# Side-chain swaps in a minibinder for a Methanomethylovorans regulator

The target is a putative transcriptional regulator from Methanomethylovorans, and the sequence used here may be a single domain of it.

Target sequence: MEQEVAIDENEIKQMCNLFKVLSSPIRLRIAYYLSKQDYCVEALVHALNEKQNLVSHHLSVMKQNGAVDSYRNSRYTYYRLKPEVSQLLNRKN

The site is mostly helical. It runs from the target's N-terminal loop through the helices bearing Phe19 and Tyr32, and takes in the C-terminal stretch around Leu89. The binder is a 68-residue miniprotein with two helices joined by a loop.

Starting binder: QEEEEEEELLFFIEKILALRIRALFKFRSLFRRQKNGRSRRRLRRVIRVVEENIENIREFIEEFREEQ

Structure prediction before any mutation:
């Protein structure tokens, strides 16, 4: 009979960082839009009706804490939710 | 329209709140079963972070509903 597995400390830390990042109103709104599709910064600025430097700052915070990734497509940098974040938002359990 | 988007945003935020509440119950359950002092202290910190996060989201939801 196997003992119950101890909690992975790194996984807990990553989850706490994620929840903390997603507790900010503006970052929640960013996550909402990114849950529907990838966005470049300019499109998020328009959708949020906020200043570009503010949106860019929060995207940087989200990326640093593992909530989003970025990639280039042509001359634009796009952002998307990381798969583990998207999975959490769609988890049935 | 803007009203529909705001309703979808509220639903999304409430879904996030529900996820955090489920996580809180799971972490509290794990904390009760942990006997290792370091693990208990780490779980206690995690629980505090989740509790603070839940409270912040609840305040945001209340503020959002009052503006509706």
């Amino acid at each position: 009979m196997e003992q119950e597995v101890a909690i992975d400390e790194n996984e807990i830390k990553q989850m706490c960082n994620l929840f903390k990042v997603l507790s900010s109103p503006i970052r929640l709104r960013i996550a909402y839009y990114l849950s529907k599709q990838d966005y470049c910064v300019e499109a998020l600025v328009h959708a949020l009706n906020e200043k570009q430097n503010l949106v860019s700052h929060h995207l940087s915070v989200m990326k640093q804490n593992g909530a989003v990734d970025s990639y280039r497509n042509s001359r634009y940098t796009y952002y998307r939710l990381k798969p583990e974040v998207s999975q959490l938002l769609n988890r049935k359990n | 329209q803007e009203e529909e988007e705001e309703e979808e945003l509220l639903f999304f935020i409430e879904k996030i709140l529900a996820l955090r509440i489920r996580a809180l119950f799971k972490f509290r359950s794990l904390f009760r079963r942990q006997k290792n002092g370091r693990s208990r202290r780490r779980l206690r910190r995690v629980i505090r972070v989740v509790e603070e996060n839940i409270e912040n989201i609840r305040e945001f939801i209340e503020e959002f509903r009052e503006e509706q």

All structures and changes in binding below are computed, and none has been checked by experiment. Each trial makes one swap in the parent sequence, meaning the best design up to that point.

## Trial 1: R20A

Set against the parent sequence, the R20A variant is predicted to be a far stronger binder. Arg20, in the binder's first helix, lies against target Phe19 and Leu22 and hydrogen bonds to the Phe19 backbone. Alanine keeps only the contact with Phe19, while binder Ile16 now reaches target Leu22 and binder Glu5 meets target Tyr32. A long, charged side chain probably costs more in this largely nonpolar spot than its hydrogen bond repays. R20A is carried forward.

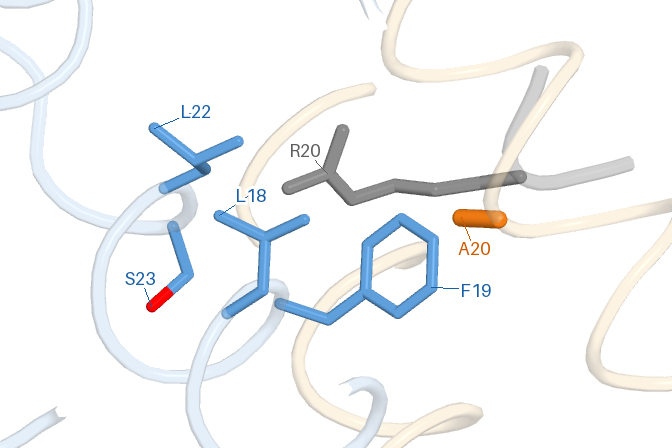
R20A beside target Leu18, Phe19, Leu22 and Ser23, with the old side chain gray, the new one orange and target residues blue. Each close-up shows one of several predicted models, with close polar atoms joined by dashes; the text follows the consensus of the predictions, so the two can differ.

## Trial 2: F11E

The target is predicted to associate with the F11E variant about as readily as with the parent sequence. Neither phenylalanine nor glutamate at this first-helix position keeps in touch with the target. Elsewhere, binder Arg22 gains a hydrogen bond to the backbone of target Asn93 and binder Leu30 meets target Val5, to no evident benefit. The swap is not kept.

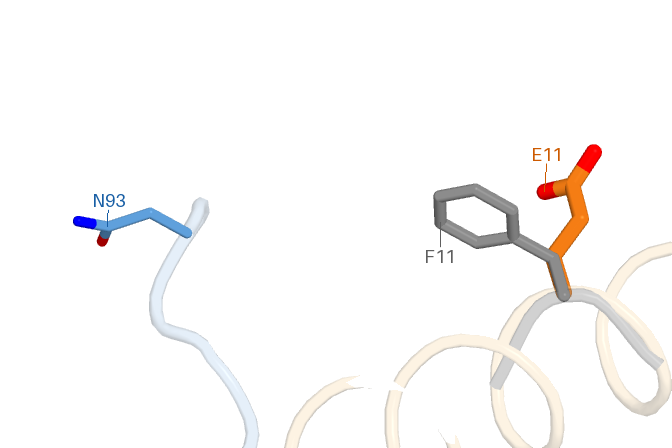
F11E with target Asn93.

## Trial 3: F11H

Per the model, F11H probably leaves recognition of the target intact. Histidine, a smaller and more polar ring, makes no lasting contact either, which suggests that binder position 11 lies outside the working interface. Phe11 stays.

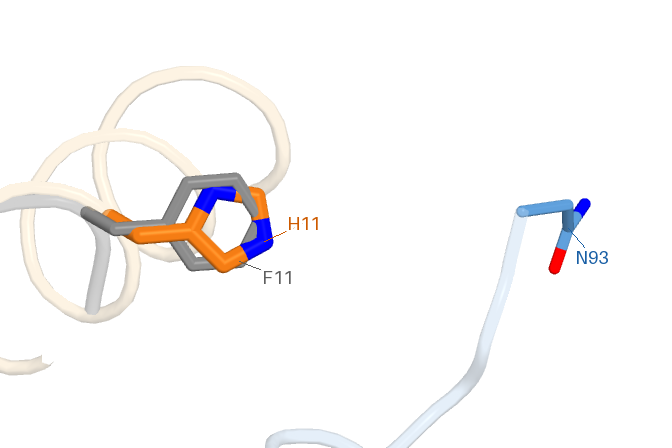
F11H shown with target Asn93.

## Trial 4: E5V

With E5V in place, the binder is expected to hold the target much as before. Glu5, near the start of the first helix, rests on target Tyr32 and Tyr33 and hydrogen bonds to the latter. Valine cannot make that bond and only grazes the rings, so these contacts appear dispensable. The parent sequence is unchanged.

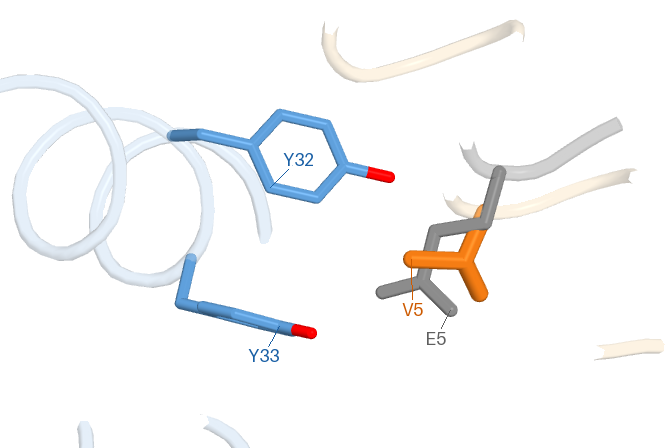
E5V next to target Tyr32 and Tyr33.

## Trial 5: A20N

The A20N variant is predicted to be a weaker binder than the parent sequence. Asparagine sits against target Phe19 as alanine does, but its amide finds no hydrogen-bond partner on the target. Covering a polar group without pairing it is costly, which may explain the loss. Ala20 stays.

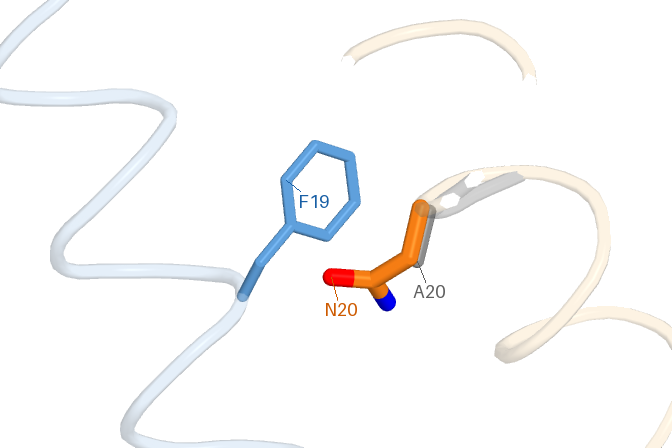
A20N beside target Phe19.

## Trial 6: R42E

In the model, the R42E variant associates with the target about as readily as the parent sequence does. Arg42, in the binder's second helix, forms a salt bridge with target Glu9, whereas glutamate has no stable contact with the target. Since even reversing the charge makes little difference, the bridge probably contributes little, as is common for ion pairs exposed to water. The swap is dropped.

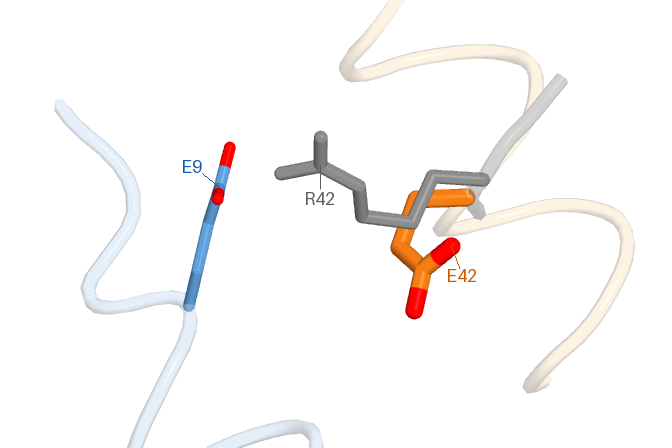
R42E with target Glu9.

## Trial 7: L19Q

L19Q probably leaves recognition of the target as it is, according to the model. Binder Leu19, in the first helix, leans on target Phe19 and Leu88. Glutamine touches the same residues, and binder Leu30 picks up target Val5. Glutamine's methylene groups may supply enough nonpolar surface to stand in for leucine. Leu19 is retained.

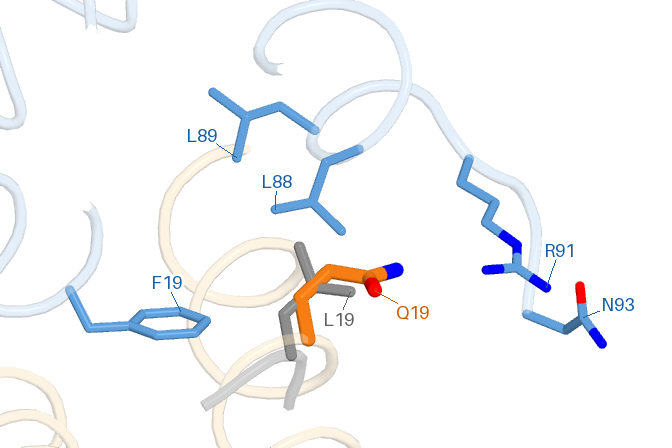
L19Q among target Phe19, Leu88, Leu89, Arg91 and Asn93.

## Trial 8: F11D

Once it carries F11D, the binder is predicted to bind about as tightly as before. Aspartate, like the other residues tried here, has no persistent target contact, and a new contact between binder Leu19 and target Leu89 brings no clear gain. Position 11 seems indifferent to rings and acids alike. The parent sequence stands.

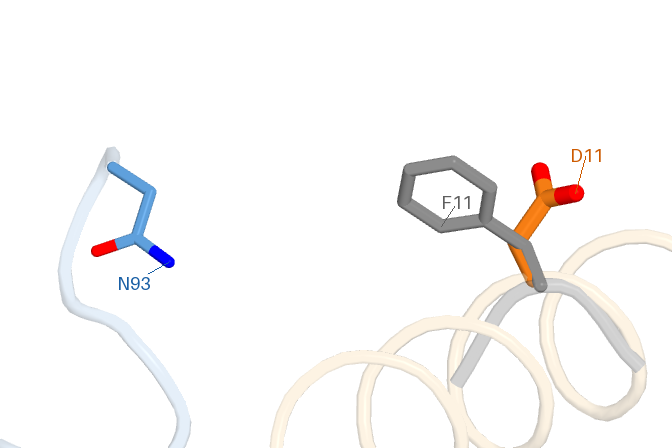
F11D with target Asn93.

## Trial 9: L9K

Compared with the parent sequence, the L9K variant is a weaker binder in the prediction. Leu9, in the first helix, lies on the ring of target Tyr32. Lysine keeps that contact, extends to target Tyr33 and hydrogen bonds to it. The added bond evidently falls short, perhaps because a flexible, charged chain covers the ring less well than a branched hydrocarbon and brings positive charge near target Arg29. Leu9 stays.

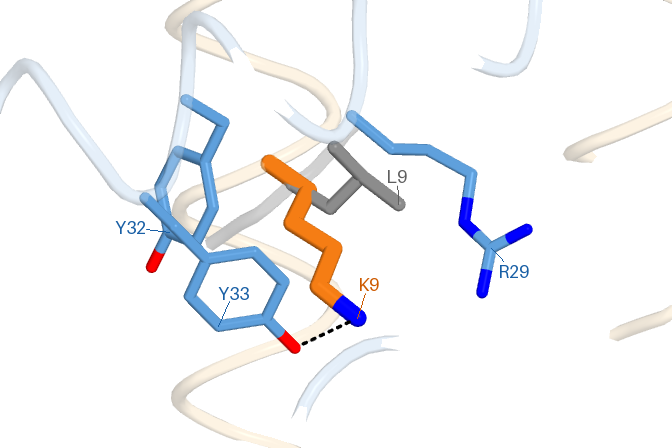
L9K near target Arg29, Tyr32 and Tyr33.

## Trial 10: R42F

The target is predicted to associate more readily with the R42F variant than with the parent sequence. The salt bridge to target Glu9 goes, and the phenyl ring settles against target Ile7, Glu9, Ile12 and Lys13. The isoleucines and the aliphatic stems of the charged residues form a nonpolar surface, and covering it is the likely source of the gain.

Elsewhere, binder Leu19, Arg22 and Arg33 gain contacts with target Leu89, Asn93 and Glu2, respectively, while binder Asn53 loses its hydrogen bond to the target Phe19 backbone. R42F joins R20A in the parent sequence.

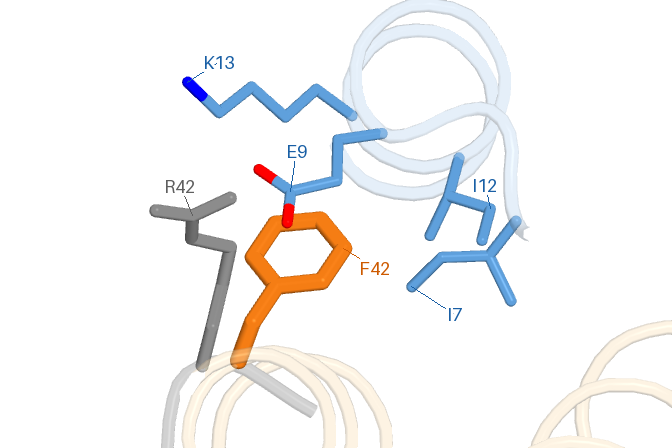
R42F with target Ile7, Glu9, Ile12 and Lys13.

## Trial 11: L19I

The model indicates that L19I probably leaves recognition intact. Isoleucine meets target Phe19, Leu88 and Leu89 just as leucine does, so the exact branching seems unimportant. Binder Arg22 loses its bond to target Asn93 and binder Arg33 leaves target Glu2, without apparent cost. The swap is not kept.

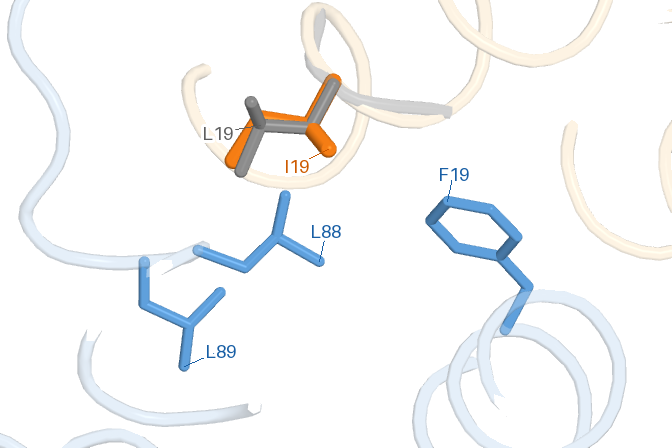
L19I beside target Phe19, Leu88 and Leu89.

## Trial 12: K15F

With K15F introduced, the binder is expected to bind as before. Lys15, in the first helix, hydrogen bonds to the backbone of target Leu89, while phenylalanine instead lies along target Leu89, Asn90 and Arg91. Binder Phe12, Leu19 and Arg22 lose contacts with target Ser35, Leu89 and Asn93, respectively, so gains and losses may cancel. Lys15 stays.

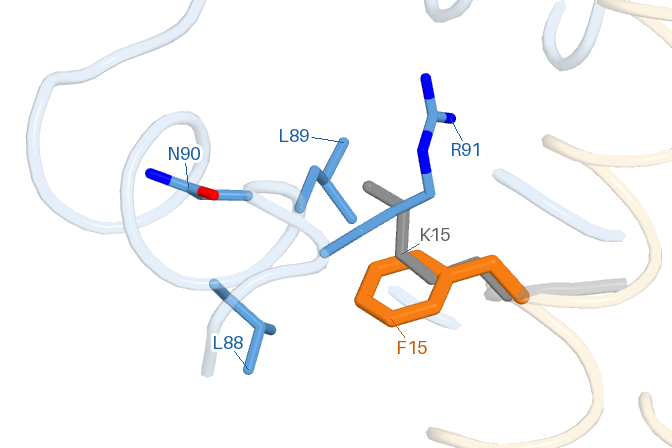
K15F near target Leu88, Leu89, Asn90 and Arg91.

## Trial 13: N53I

The N53I variant and the parent sequence are predicted to be roughly equivalent binders. Asn53, in the second helix, touches target Phe19, Lys20 and Ser23 and hydrogen bonds to the serine. Isoleucine keeps Phe19 and Lys20 but gives up Ser23, and binder Arg33 parts from target Glu2. Extra nonpolar surface may offset the missing bond. Asn53 is retained.

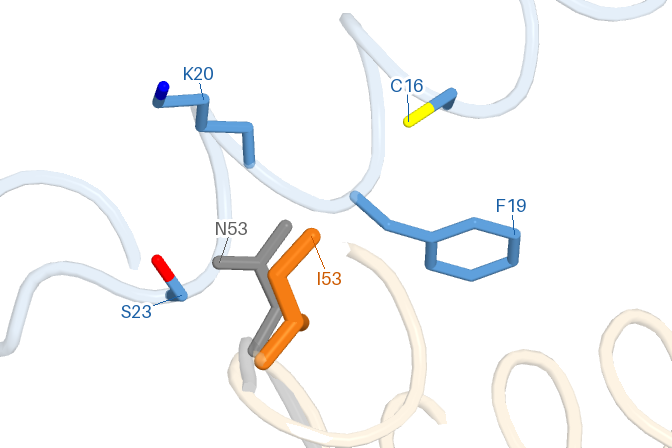
N53I among target Cys16, Phe19, Lys20 and Ser23.

## Trial 14: E5R

The E5R variant is computed to associate with the target as readily as the parent sequence. In this parent, binder Glu5 only brushes target Tyr32 and Tyr33, and arginine does the same. The salt bridge from binder Arg33 to target Glu2 also lapses. With acidic, basic and nonpolar residues faring alike, position 5 looks peripheral. The swap is dropped.

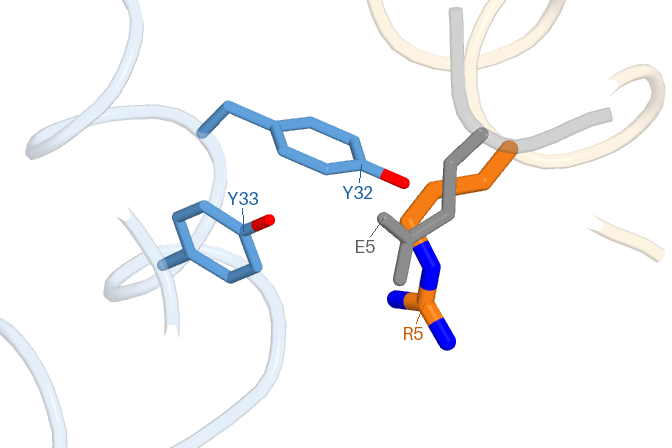
E5R next to target Tyr32 and Tyr33.

## Trial 15: K35Y

Per the model, K35Y probably makes little difference to recognition. Lys35, in the binder's loop, scarcely reaches target Glu4, and tyrosine makes fuller contact with it. Meanwhile binder Phe42 loses target Lys13, and binder Arg22 and Arg33 lose their polar links to target Asn93 and Glu2. A contact between two loops may be too mobile to add much. Lys35 stays.

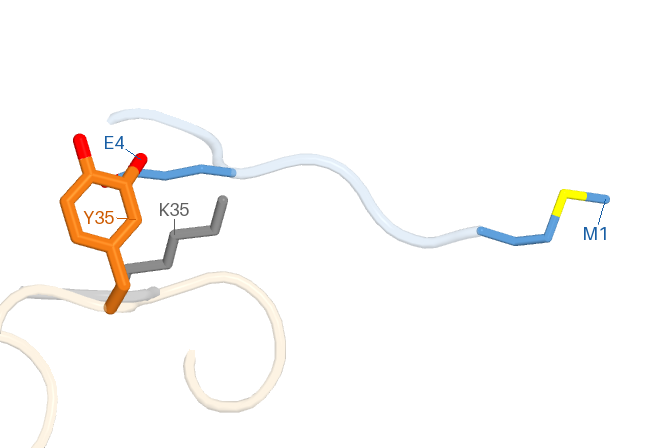
K35Y with target Met1 and Glu4.

## Trial 16: F42H

Given F42H, the binder is predicted to hold the target more loosely. Phenylalanine spans target Ile7, Glu9, Ile12 and Lys13, but histidine only skims Ile12. Binder Leu30 also loses target Ile7, and binder Arg33 loses target Glu2. A ring alone appears insufficient: this patch seems to favor the larger, nonpolar phenyl group over polar or charged side chains. Phe42 stays.

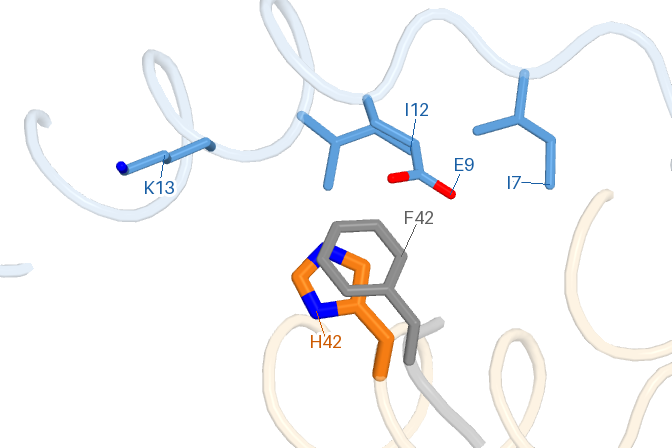
F42H with target Ile7, Glu9, Ile12 and Lys13.

## Trial 17: A20Q

Set against the parent sequence, the A20Q variant is predicted to be a stronger binder. Glutamine keeps alanine's contact with target Phe19 and adds hydrogen bonds to the backbone of target Phe19 and Leu22. Binder Asn53 also regains its bond to the Phe19 backbone, although binder Ile13, Leu19 and Arg22 lose contacts with target Leu28, Leu89 and Asn93, respectively.

One methylene longer than asparagine, glutamine can apparently reach the backbone and satisfy its amide, without arginine's bulk and charge. On this reading, alanine does well by leaving no polar group unpaired. A20Q is carried forward.

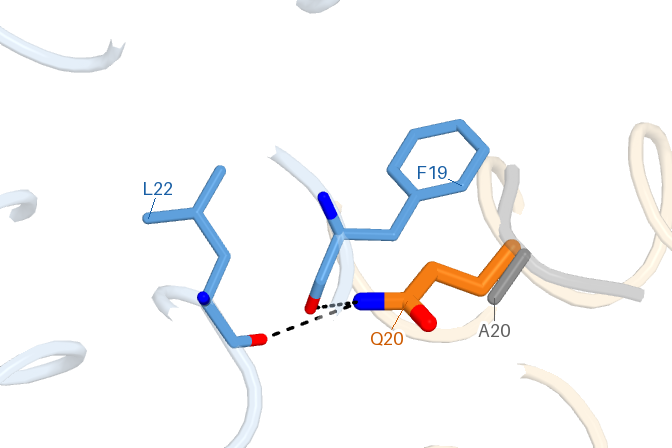
A20Q beside target Phe19 and Leu22.

## Trial 18: L9I

The target is expected to associate with the L9I variant about as readily as with the parent sequence. Binder Leu9 now touches target Arg29 and Tyr32, and isoleucine keeps only Tyr32. Binder Glu5 and Ile13 gain contacts with target Tyr33 and Leu28, respectively. Taken with L9K, this suggests that nonpolar cover for the tyrosine matters more than precise shape. Leu9 is retained.

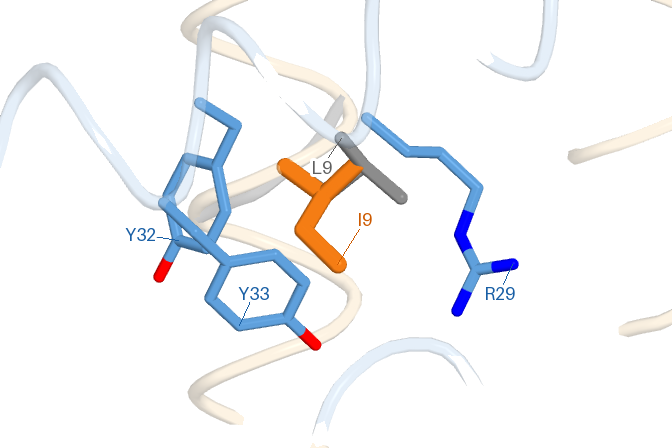
L9I near target Arg29, Tyr32 and Tyr33.

## Trial 19: S39T

According to the model, S39T probably leaves recognition unchanged. Ser39, early in the second helix, is only just in reach of target Ile7 and Glu9. Threonine makes firmer contact with Ile7, but one added methyl group is presumably too little to matter. The swap is not kept.

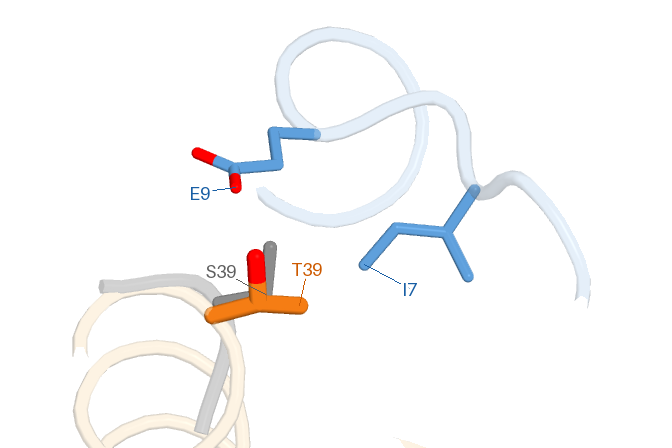
S39T beside target Ile7 and Glu9.

## The best design

The best design is the variant from trial 17, which differs from the start by R20Q/R42F. It is predicted to bind far better than the starting binder, and its interface is modelled with confidence.

Final binder: QEEEEEEELLFFIEKILALQIRALFKFRSLFRRQKNGRSRRFLRRVIRVVEENIENIREFIEEFREEQ

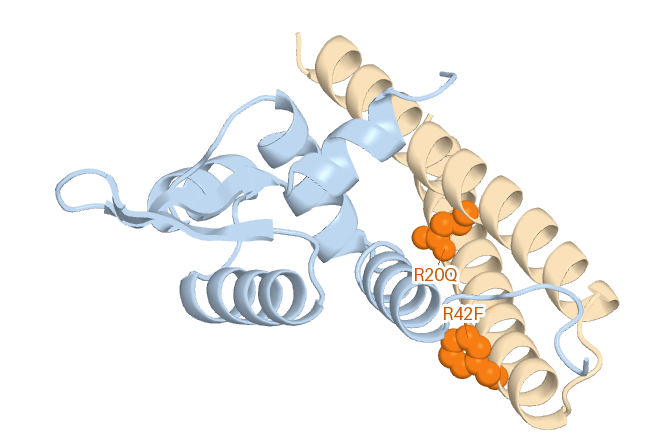
The whole final complex, with the target pale blue, the binder pale orange and the side chains that differ from the start as orange spheres.

## What the target wants from a binder

The predictions favor a largely nonpolar interface with well-placed neutral hydrogen bonds. At binder position 20 they favor glutamine, which reaches the backbone of target Phe19 and Leu22, with alanine next best. Position 42 does best with phenylalanine over target Ile7 and Ile12, and position 9 with leucine or isoleucine against target Tyr32.

In the final model, binder Phe12 and Ile16 also cover the surface around target Leu89, Val46 and Val49 meet target Cys16, and Phe60 rests on target Pro25 and Leu28. These positions were never swapped, so their importance is inferred from structure alone.

Binder positions 5, 11, 15, 19, 35, 39 and 53 accept the swaps tried with little predicted change. The predictions argue against arginine or asparagine at 20, histidine or the charged arginine and glutamate at 42, and lysine at 9. They also caution against giving up nonpolar packing just to gain a salt bridge or a hydrogen bond at the edge of the site.